The target is a tRNA adenosine deaminase from Actinomycetes, possibly a single domain of it.

Target sequence: MRRCAVQDDVDVAVLAYREAGVWTLTRLPHGVGEDVAELERALRPFPSECGVLGMVAIDEDFFVLARVSGDHTRLLLSDITAVDEWPLASSVADELDLPDPEDDDDPQPAGDMEILADLGVTAIDLAVMLDDPDAYPDEVLGDIAERLGFGAAYQALIG

Starting minibinder, 86 residues: GPSNAEILDSVADLAAMLIAKDLENLEEMFEEIKRNLEAAEMDESDLEMLEFFVNLLAKHGVYDFYERFKKIYELLEARYKERINQ

Predicted structure:
Amino acid sequence: MRRCAVQDDVDVAVLAYREAGVWTLTRLPHGVGEDVAELERALRPFPSECGVLGMVAIDEDFFVLARVSGDHTRLLLSDITAVDEWPLASSVADELDLPDPEDDDDPQPAGDMEILADLGVTAIDLAVMLDDPDAYPDEVLGDIAERLGFGAAYQALIG
Amino acid sequence: GPSNAEILDSVADLAAMLIAKDLENLEEMFEEIKRNLEAAEMDESDLEMLEFFVNLLAKHGVYDFYERFKKIYELLEARYKERINQ
């Protein structure tokens, strides 16, 4: 049932962290689109007071936010309907202990809607961004990057 | 022996310690990782993750360990290329 994410299915894979008020962005290996454990592994080496933020968008379909601080990971899945199709989404759903999706589930987010609240993107802000039917996942991530103060760096990195 | 995921976890841990400048037990930890890497049969995705950590060390000025890990990466990459050739 799961699809293996290949490199051309990963639209965005970047991390961002802030130290002394300055954001640093780095591309992630595309293998992070295969499993949340791979994403968490890539984020682990970065020291950061506010945690390290992983931003992964798959095939114009969904995105994942992961925020890693030490041994603690906070996760947001943009669209639960991706769980049946994509291994990254399935692994995030497993980590969040979500029930198996049903065929008639509507698109909706799952996980930590407060994942960015201390950085100034409230759960309400995030819910509004996620409820835009015209926005592709990479565009939503771009809006998030802009709100957090690194939109130009994000656009320069993804090209 | 350890799985490729477990080996890459230990590489991530060592990279984190090196970047944070935590210098205790690093040589012993490196030698165990090196031994495990040299025995591993890594696929393209594993090598991509390893390369990510190797390059991260250079970005953070950890050049001694960067050079050591780069040599190991090149060995594993050569083995992989030989395996996928006819």

The site centres on a target helix bearing Glu38, Arg41, Ala42 and Arg44, with flanking loops that include Pro29, Pro45 and Phe46, and neighbouring strands. The binder faces it with helices 1 and 3.

All structures and binding outcomes here are computed predictions, not measurements. Each design modifies the best binder so far, the incumbent, and is compared with it.

## Design 1: position 56

Problem: Would valine in place of Leu56 be considered an affinity-maturing change?

Solution: Yes, it matures predicted affinity. On helix 3, Leu56 rests against target Pro45 and Phe46; valine keeps only Phe46. Binder Ile19 now reaches Pro45, while binder His60 meets Phe46 and hydrogen-bonds to target Tyr17. The shorter side chain may let its neighbours settle closer. Valine is kept.

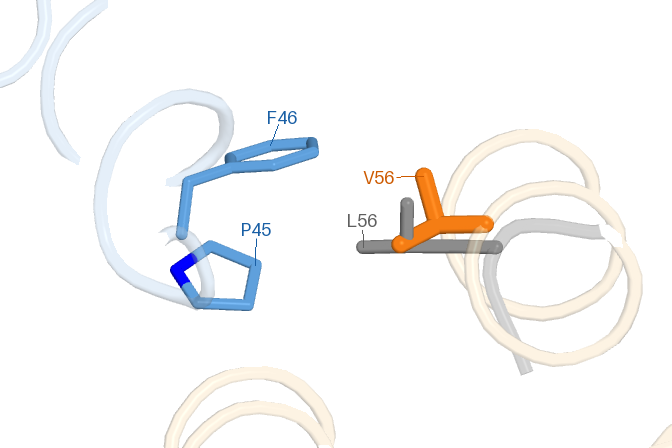
Valine (orange) in place of Leu56 (gray), with target Pro45 and Phe46 (blue). Dashes in these pictures mark polar contacts in a single prediction; the description keeps to bonds found in a majority of the models.

## Design 2: position 60

Problem: What does phenylalanine in place of His60 do to binding?

Solution: It enhances predicted binding. This helix 3 position gives up its hydrogen bond to target Tyr17 but now lies against Tyr17 and Pro47 as well as Phe46. A nonpolar ring probably suits this cluster of target rings better than polar histidine does. Phenylalanine is kept.

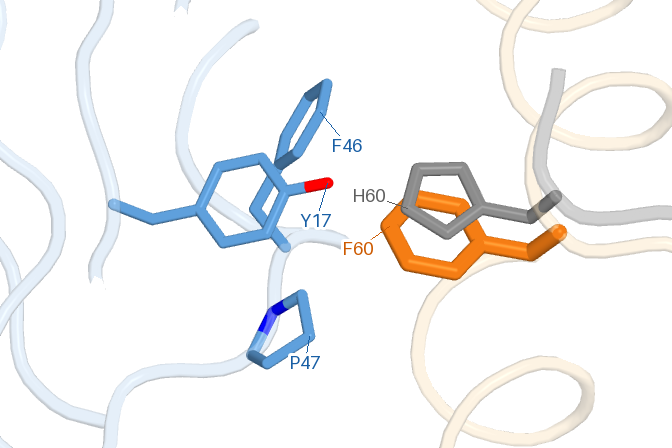
Phenylalanine in place of His60, with target Tyr17, Phe46 and Pro47.

## Design 3: position 45

Problem: Which direction does binding move with asparagine in place of Ser45?

Solution: Nowhere; predicted binding stays about flat. Serine, on helix 3, grazes target Gly31, and asparagine only brushes Gly31 and Glu34. Binder Ile19 gains contact with target Pro47, without evident benefit. The incumbent stands.

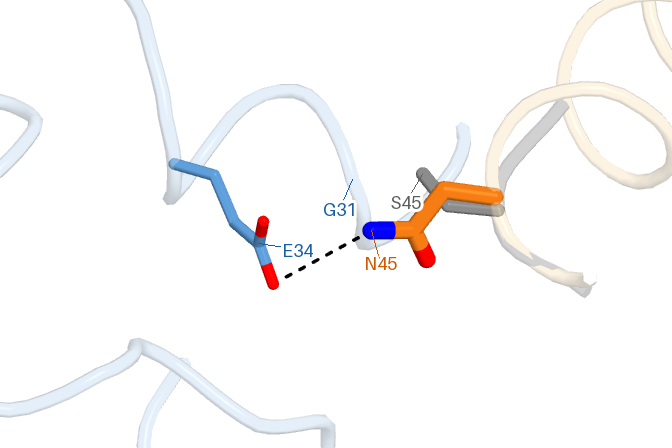
Asparagine in place of Ser45, with target Gly31 and Glu34.

## Design 4: position 32

Problem: Would lysine in place of Glu32 mature affinity?

Solution: No, modelled affinity stays about level. Neither side chain at this helix 2 position holds a target contact, which probably explains why charge reversal is tolerated. Binder Lys59 loses contact with target Tyr17 at no apparent cost. Glutamate stays.

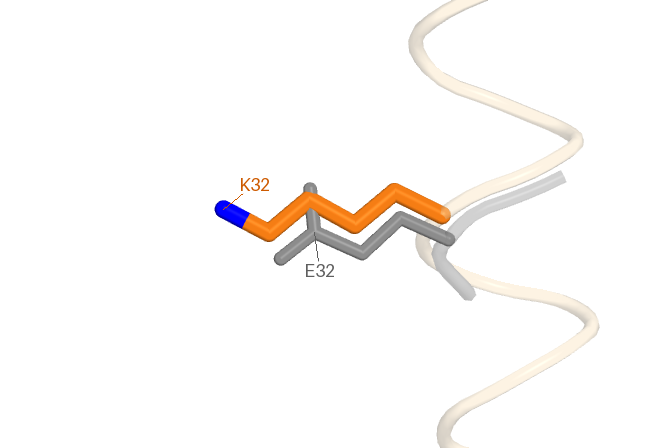
Lysine in place of Glu32, with no target residue close enough to draw.

## Design 5: position 12

Problem: What does leucine in place of Ala12 do to binding?

Solution: It greatly impairs predicted binding. Alanine, on helix 1, sits against target Arg44. Leucine also reaches target Arg41 and Pro45, but binder Ala15 and Ala16 come off Pro45, and binder Phe53 leaves target Ala42. The added bulk seems to wedge the surfaces apart. Alanine stays.

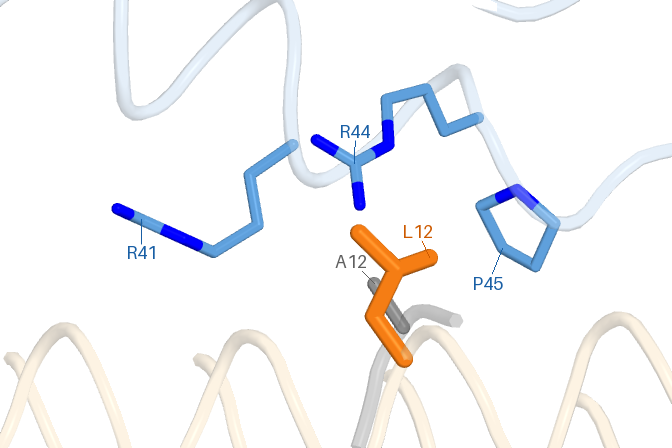
Leucine in place of Ala12, with target Arg41, Arg44 and Pro45.

## Design 6: position 53

Problem: Which direction does binding move with tryptophan in place of Phe53?

Solution: Sharply downward, in the prediction. Either ring on helix 3 contacts target Arg41, Ala42 and Pro45. However, binder Ala12 and the salt bridge from binder Asp13 switch from target Arg44 to Arg41, and binder Ala15 loses Pro45. The larger ring plausibly displaces helix 1. Phenylalanine stays.

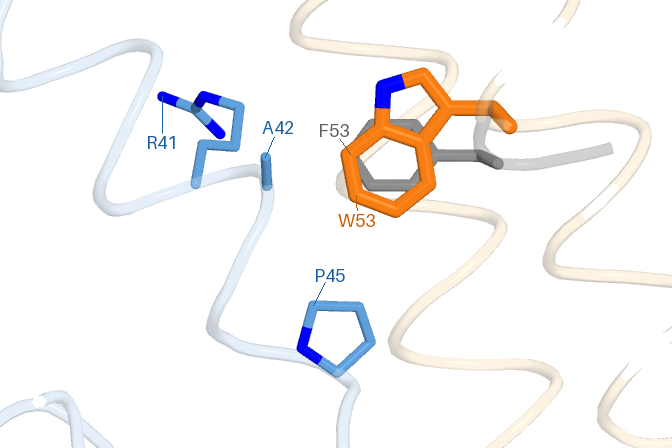
Tryptophan in place of Phe53, with target Arg41, Ala42 and Pro45.

## Design 7: position 25

Problem: Would glycine in place of Asn25 count as affinity-maturing?

Solution: No, computed affinity is essentially flat. This loop position makes no lasting target contact with either residue, and a new contact between binder Ile19 and target Pro47 again brings no clear gain. The incumbent stands.

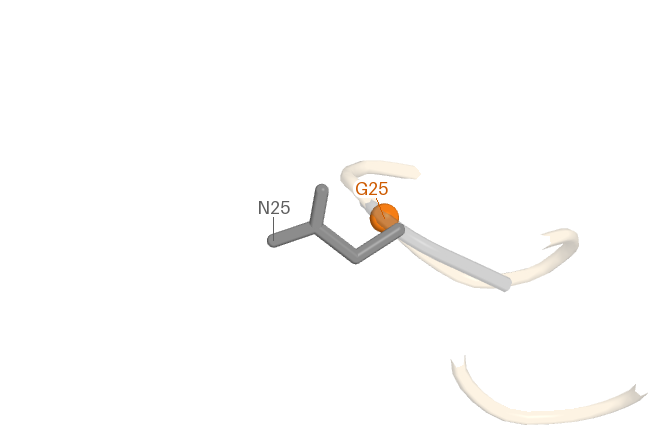
Glycine in place of Asn25, with no target residue near enough to show.

## Design 8: position 48

Problem: What does arginine in place of Glu48 do to binding?

Solution: It leaves predicted binding about unchanged. Glutamate, on helix 3, lies against target Pro29 and His30 and hydrogen-bonds to the backbone of His30 and Gly31. Arginine merely skims Pro29. The contacts do not explain why this loss costs so little. Glutamate stays.

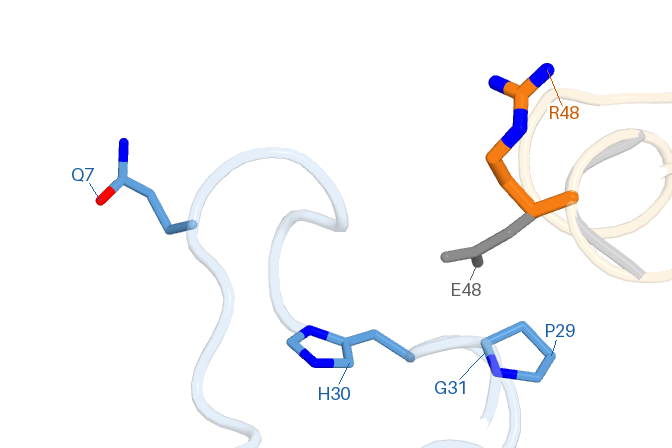
Arginine in place of Glu48, with target Gln7, Pro29, His30 and Gly31.

## Design 9: positions 19, 35 and 53

Problem: Which direction does binding move with phenylalanine in place of Ile19, glutamate in place of Arg35 and tyrosine in place of Phe53?

Solution: Predicted binding moves far downward. Position 19, on helix 1, trades target Pro45 for Pro47, while position 35, on helix 2, remains out of contact. Tyr53 adds hydrogen bonds to the backbone of target Arg41 and Ala42. Binder Ala12, Ala16 and Met49 lose target Arg44, Pro45 and Glu38, respectively. Crowding at position 53 would fit the tryptophan result, but no change is isolated here. None is kept.

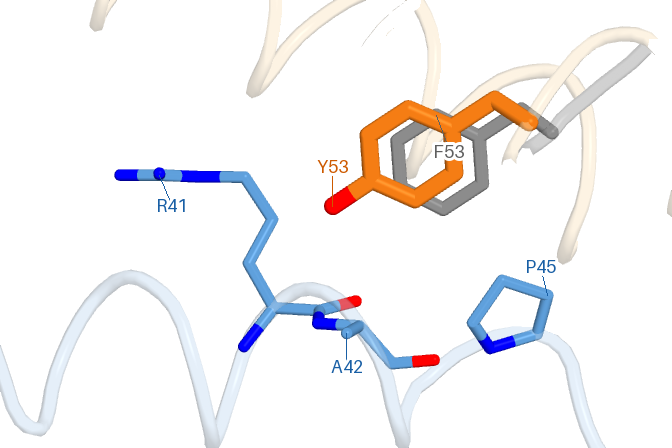
Tyrosine in place of Phe53, with target Arg41, Ala42 and Pro45.

## Design 10: positions 26, 45 and 66

Problem: Would valine in place of Leu26, asparagine in place of Ser45 and serine in place of Tyr66 together mature affinity?

Solution: Yes, they mature predicted affinity. Positions 26 (helix 2) and 66 (helix 4) hold no target contact before or after, and Asn45 only skirts target Gly31 and Glu34. Binder Leu8 and Met49 gain packing against target Arg41, while binder Lys59 loosens from target Tyr17. Asparagine alone is neutral, so the other changes, or the combination, may subtly reposition the helices. All three are carried forward.

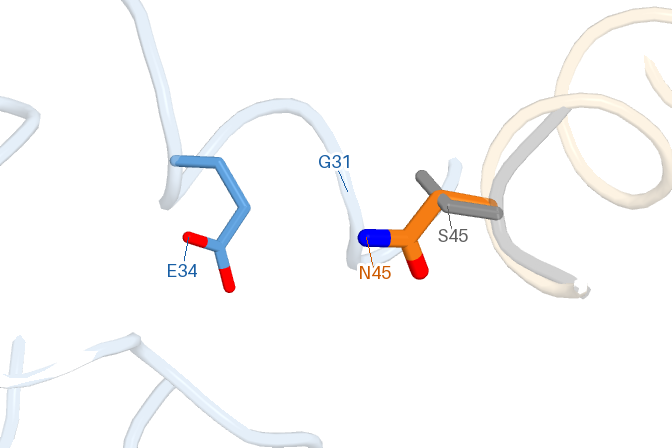
Asparagine in place of Ser45, beside target Gly31 and Glu34.

## Design 11: position 49

Problem: What does tyrosine in place of Met49 do to binding?

Solution: It impairs modelled binding. Methionine, on helix 3, nestles among target Pro29, Glu38, Arg41 and Ala42. Tyrosine keeps these, adding target Gly31 and a hydrogen bond to the Glu38 backbone. Binder Asn45 replaces Glu48 in bonding to Gly31, and binder Phe53 loses Ala42. A rigid ring may fit less well than a flexible chain. Methionine stays.

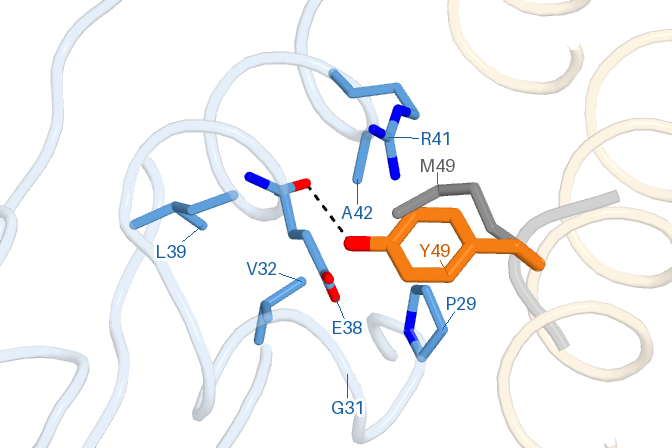
Tyrosine in place of Met49, with target Pro29, Gly31, Glu38, Arg41 and Ala42.

## Design 12: positions 45, 48 and 59

Problem: Which direction does binding move with histidine in place of Asn45, phenylalanine in place of Glu48 and tyrosine in place of Lys59?

Solution: Downward, as computed. Along helix 3, His45 sits more firmly against target Gly31 and Glu34, while Tyr59, like lysine, only grazes the target strands. Phe48 still touches target His30 but forfeits Pro29 and the hydrogen bonds to His30 and Gly31. Since arginine at position 48 sheds hydrogen bonds harmlessly, the cause remains unclear. None is kept.

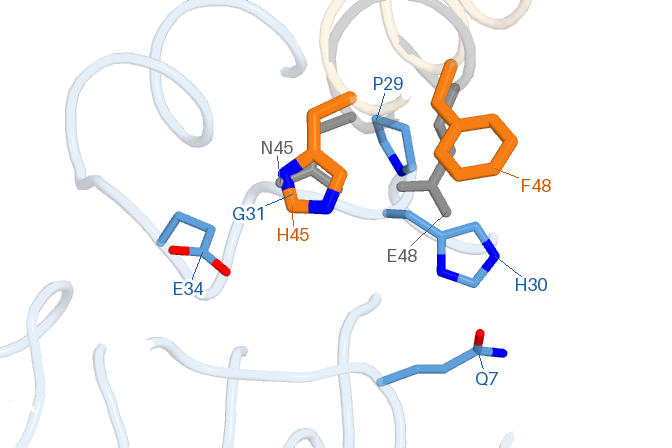
Phenylalanine in place of Glu48 and histidine in place of Asn45, with target Pro29, His30, Gly31 and Glu34.

## Design 13: positions 9, 49 and 56

Problem: Would serine in place of Asp9, arginine in place of Met49 and tyrosine in place of Val56 mature affinity?

Solution: No, they severely erode predicted affinity. The binder cannot be placed reliably, so its new contacts are unknown. Serine cannot form the salt bridge from helix 1 to target Arg41, arginine might repel that same residue, and tyrosine might crowd target Phe46. Any of these could contribute. The incumbent stands.

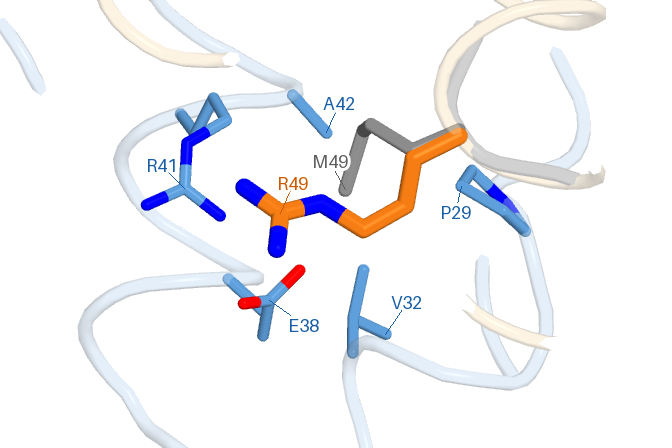
Arginine in place of Met49, laid onto the incumbent's pose, with target Pro29, Glu38, Arg41 and Ala42.

## Design 14: positions 5, 12 and 60

Problem: What do aspartate in place of Ala5, aspartate in place of Ala12 and methionine in place of Phe60 do to binding?

Solution: They impair predicted binding. On helix 1, Asp5 and Asp12 form salt bridges with target Arg41 and Arg44, respectively, but Asp5 also approaches the target's negatively charged Glu38. Met60 retains target Pro47 while losing Tyr17 and Phe46. As with leucine at position 12, binder Ala15 leaves target Pro45 and binder Phe53 leaves target Ala42. Lost packing and repulsion may outweigh the bridges, though the effects cannot be separated. None is kept.

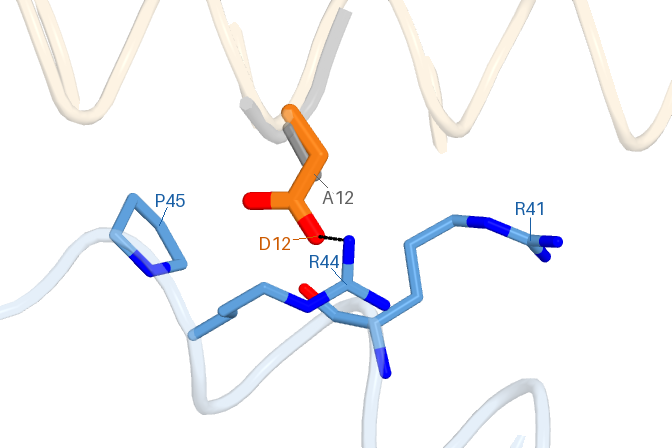
Aspartate in place of Ala12, with target Arg41, Arg44 and Pro45.

## Design 15: position 59

Problem: Which direction does binding move with glutamate in place of Lys59?

Solution: Nowhere; it is predicted to stay about flat. Lysine, on helix 3, lightly brushes target Tyr17, Thr24 and Thr26, and glutamate makes no persistent contact, suggesting that this position contributes little. Lysine stays.

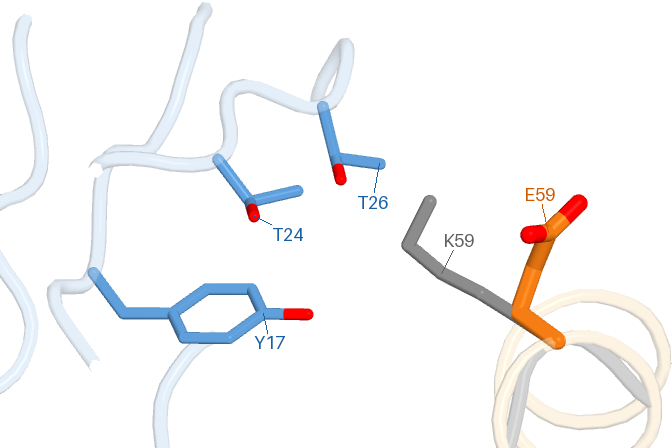
Glutamate in place of Lys59, with target Tyr17, Thr24 and Thr26.

## What the target wants

Design 10 is the best overall, carrying Val26, Asn45, Val56, Phe60 and Ser66. Its interface is confidently modelled, and its predicted binding is far better than the starting binder's.

Final sequence: GPSNAEILDSVADLAAMLIAKDLENVEEMFEEIKRNLEAAEMDENDLEMLEFFVNVLAKFGVYDFSERFKKIYELLEARYKERINQ

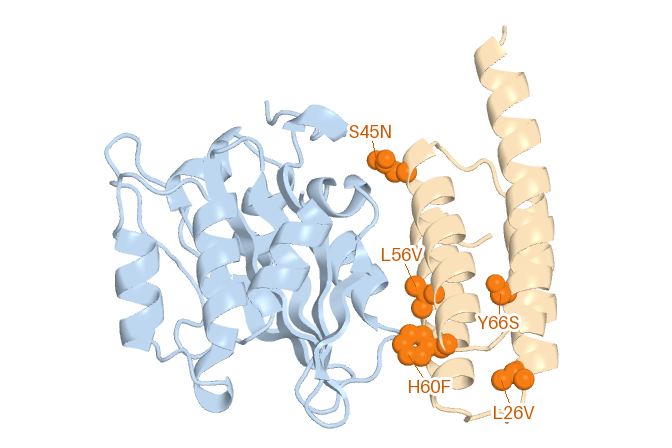
The final complex, with the target pale blue, the binder pale orange and side chains that differ from the start as orange spheres.

On binder helix 3, the predictions favor closely fitting nonpolar side chains: flexible Met49 and unenlarged Phe53 against the target helix, compact Val56 on target Phe46, and aromatic Phe60 among target Tyr17, Phe46 and Pro47. Binder Phe52, never varied, spans target Leu28, Pro29, Ala42 and Phe46.

On binder helix 1, they favor a small residue at position 12. The best design also sets Ala15, Ala16 and Ile19 against target Pro45, and pairs acidic Asp9 and Asp13 with target Arg41 and Arg44, though none of these is tested alone. Binder positions 25, 32, 45, 48 and 59 tolerate the single changes tried.

The predictions disfavor extra bulk at binder positions 12, 49 and 53, where larger side chains keep or add contacts of their own while their neighbours lose packing.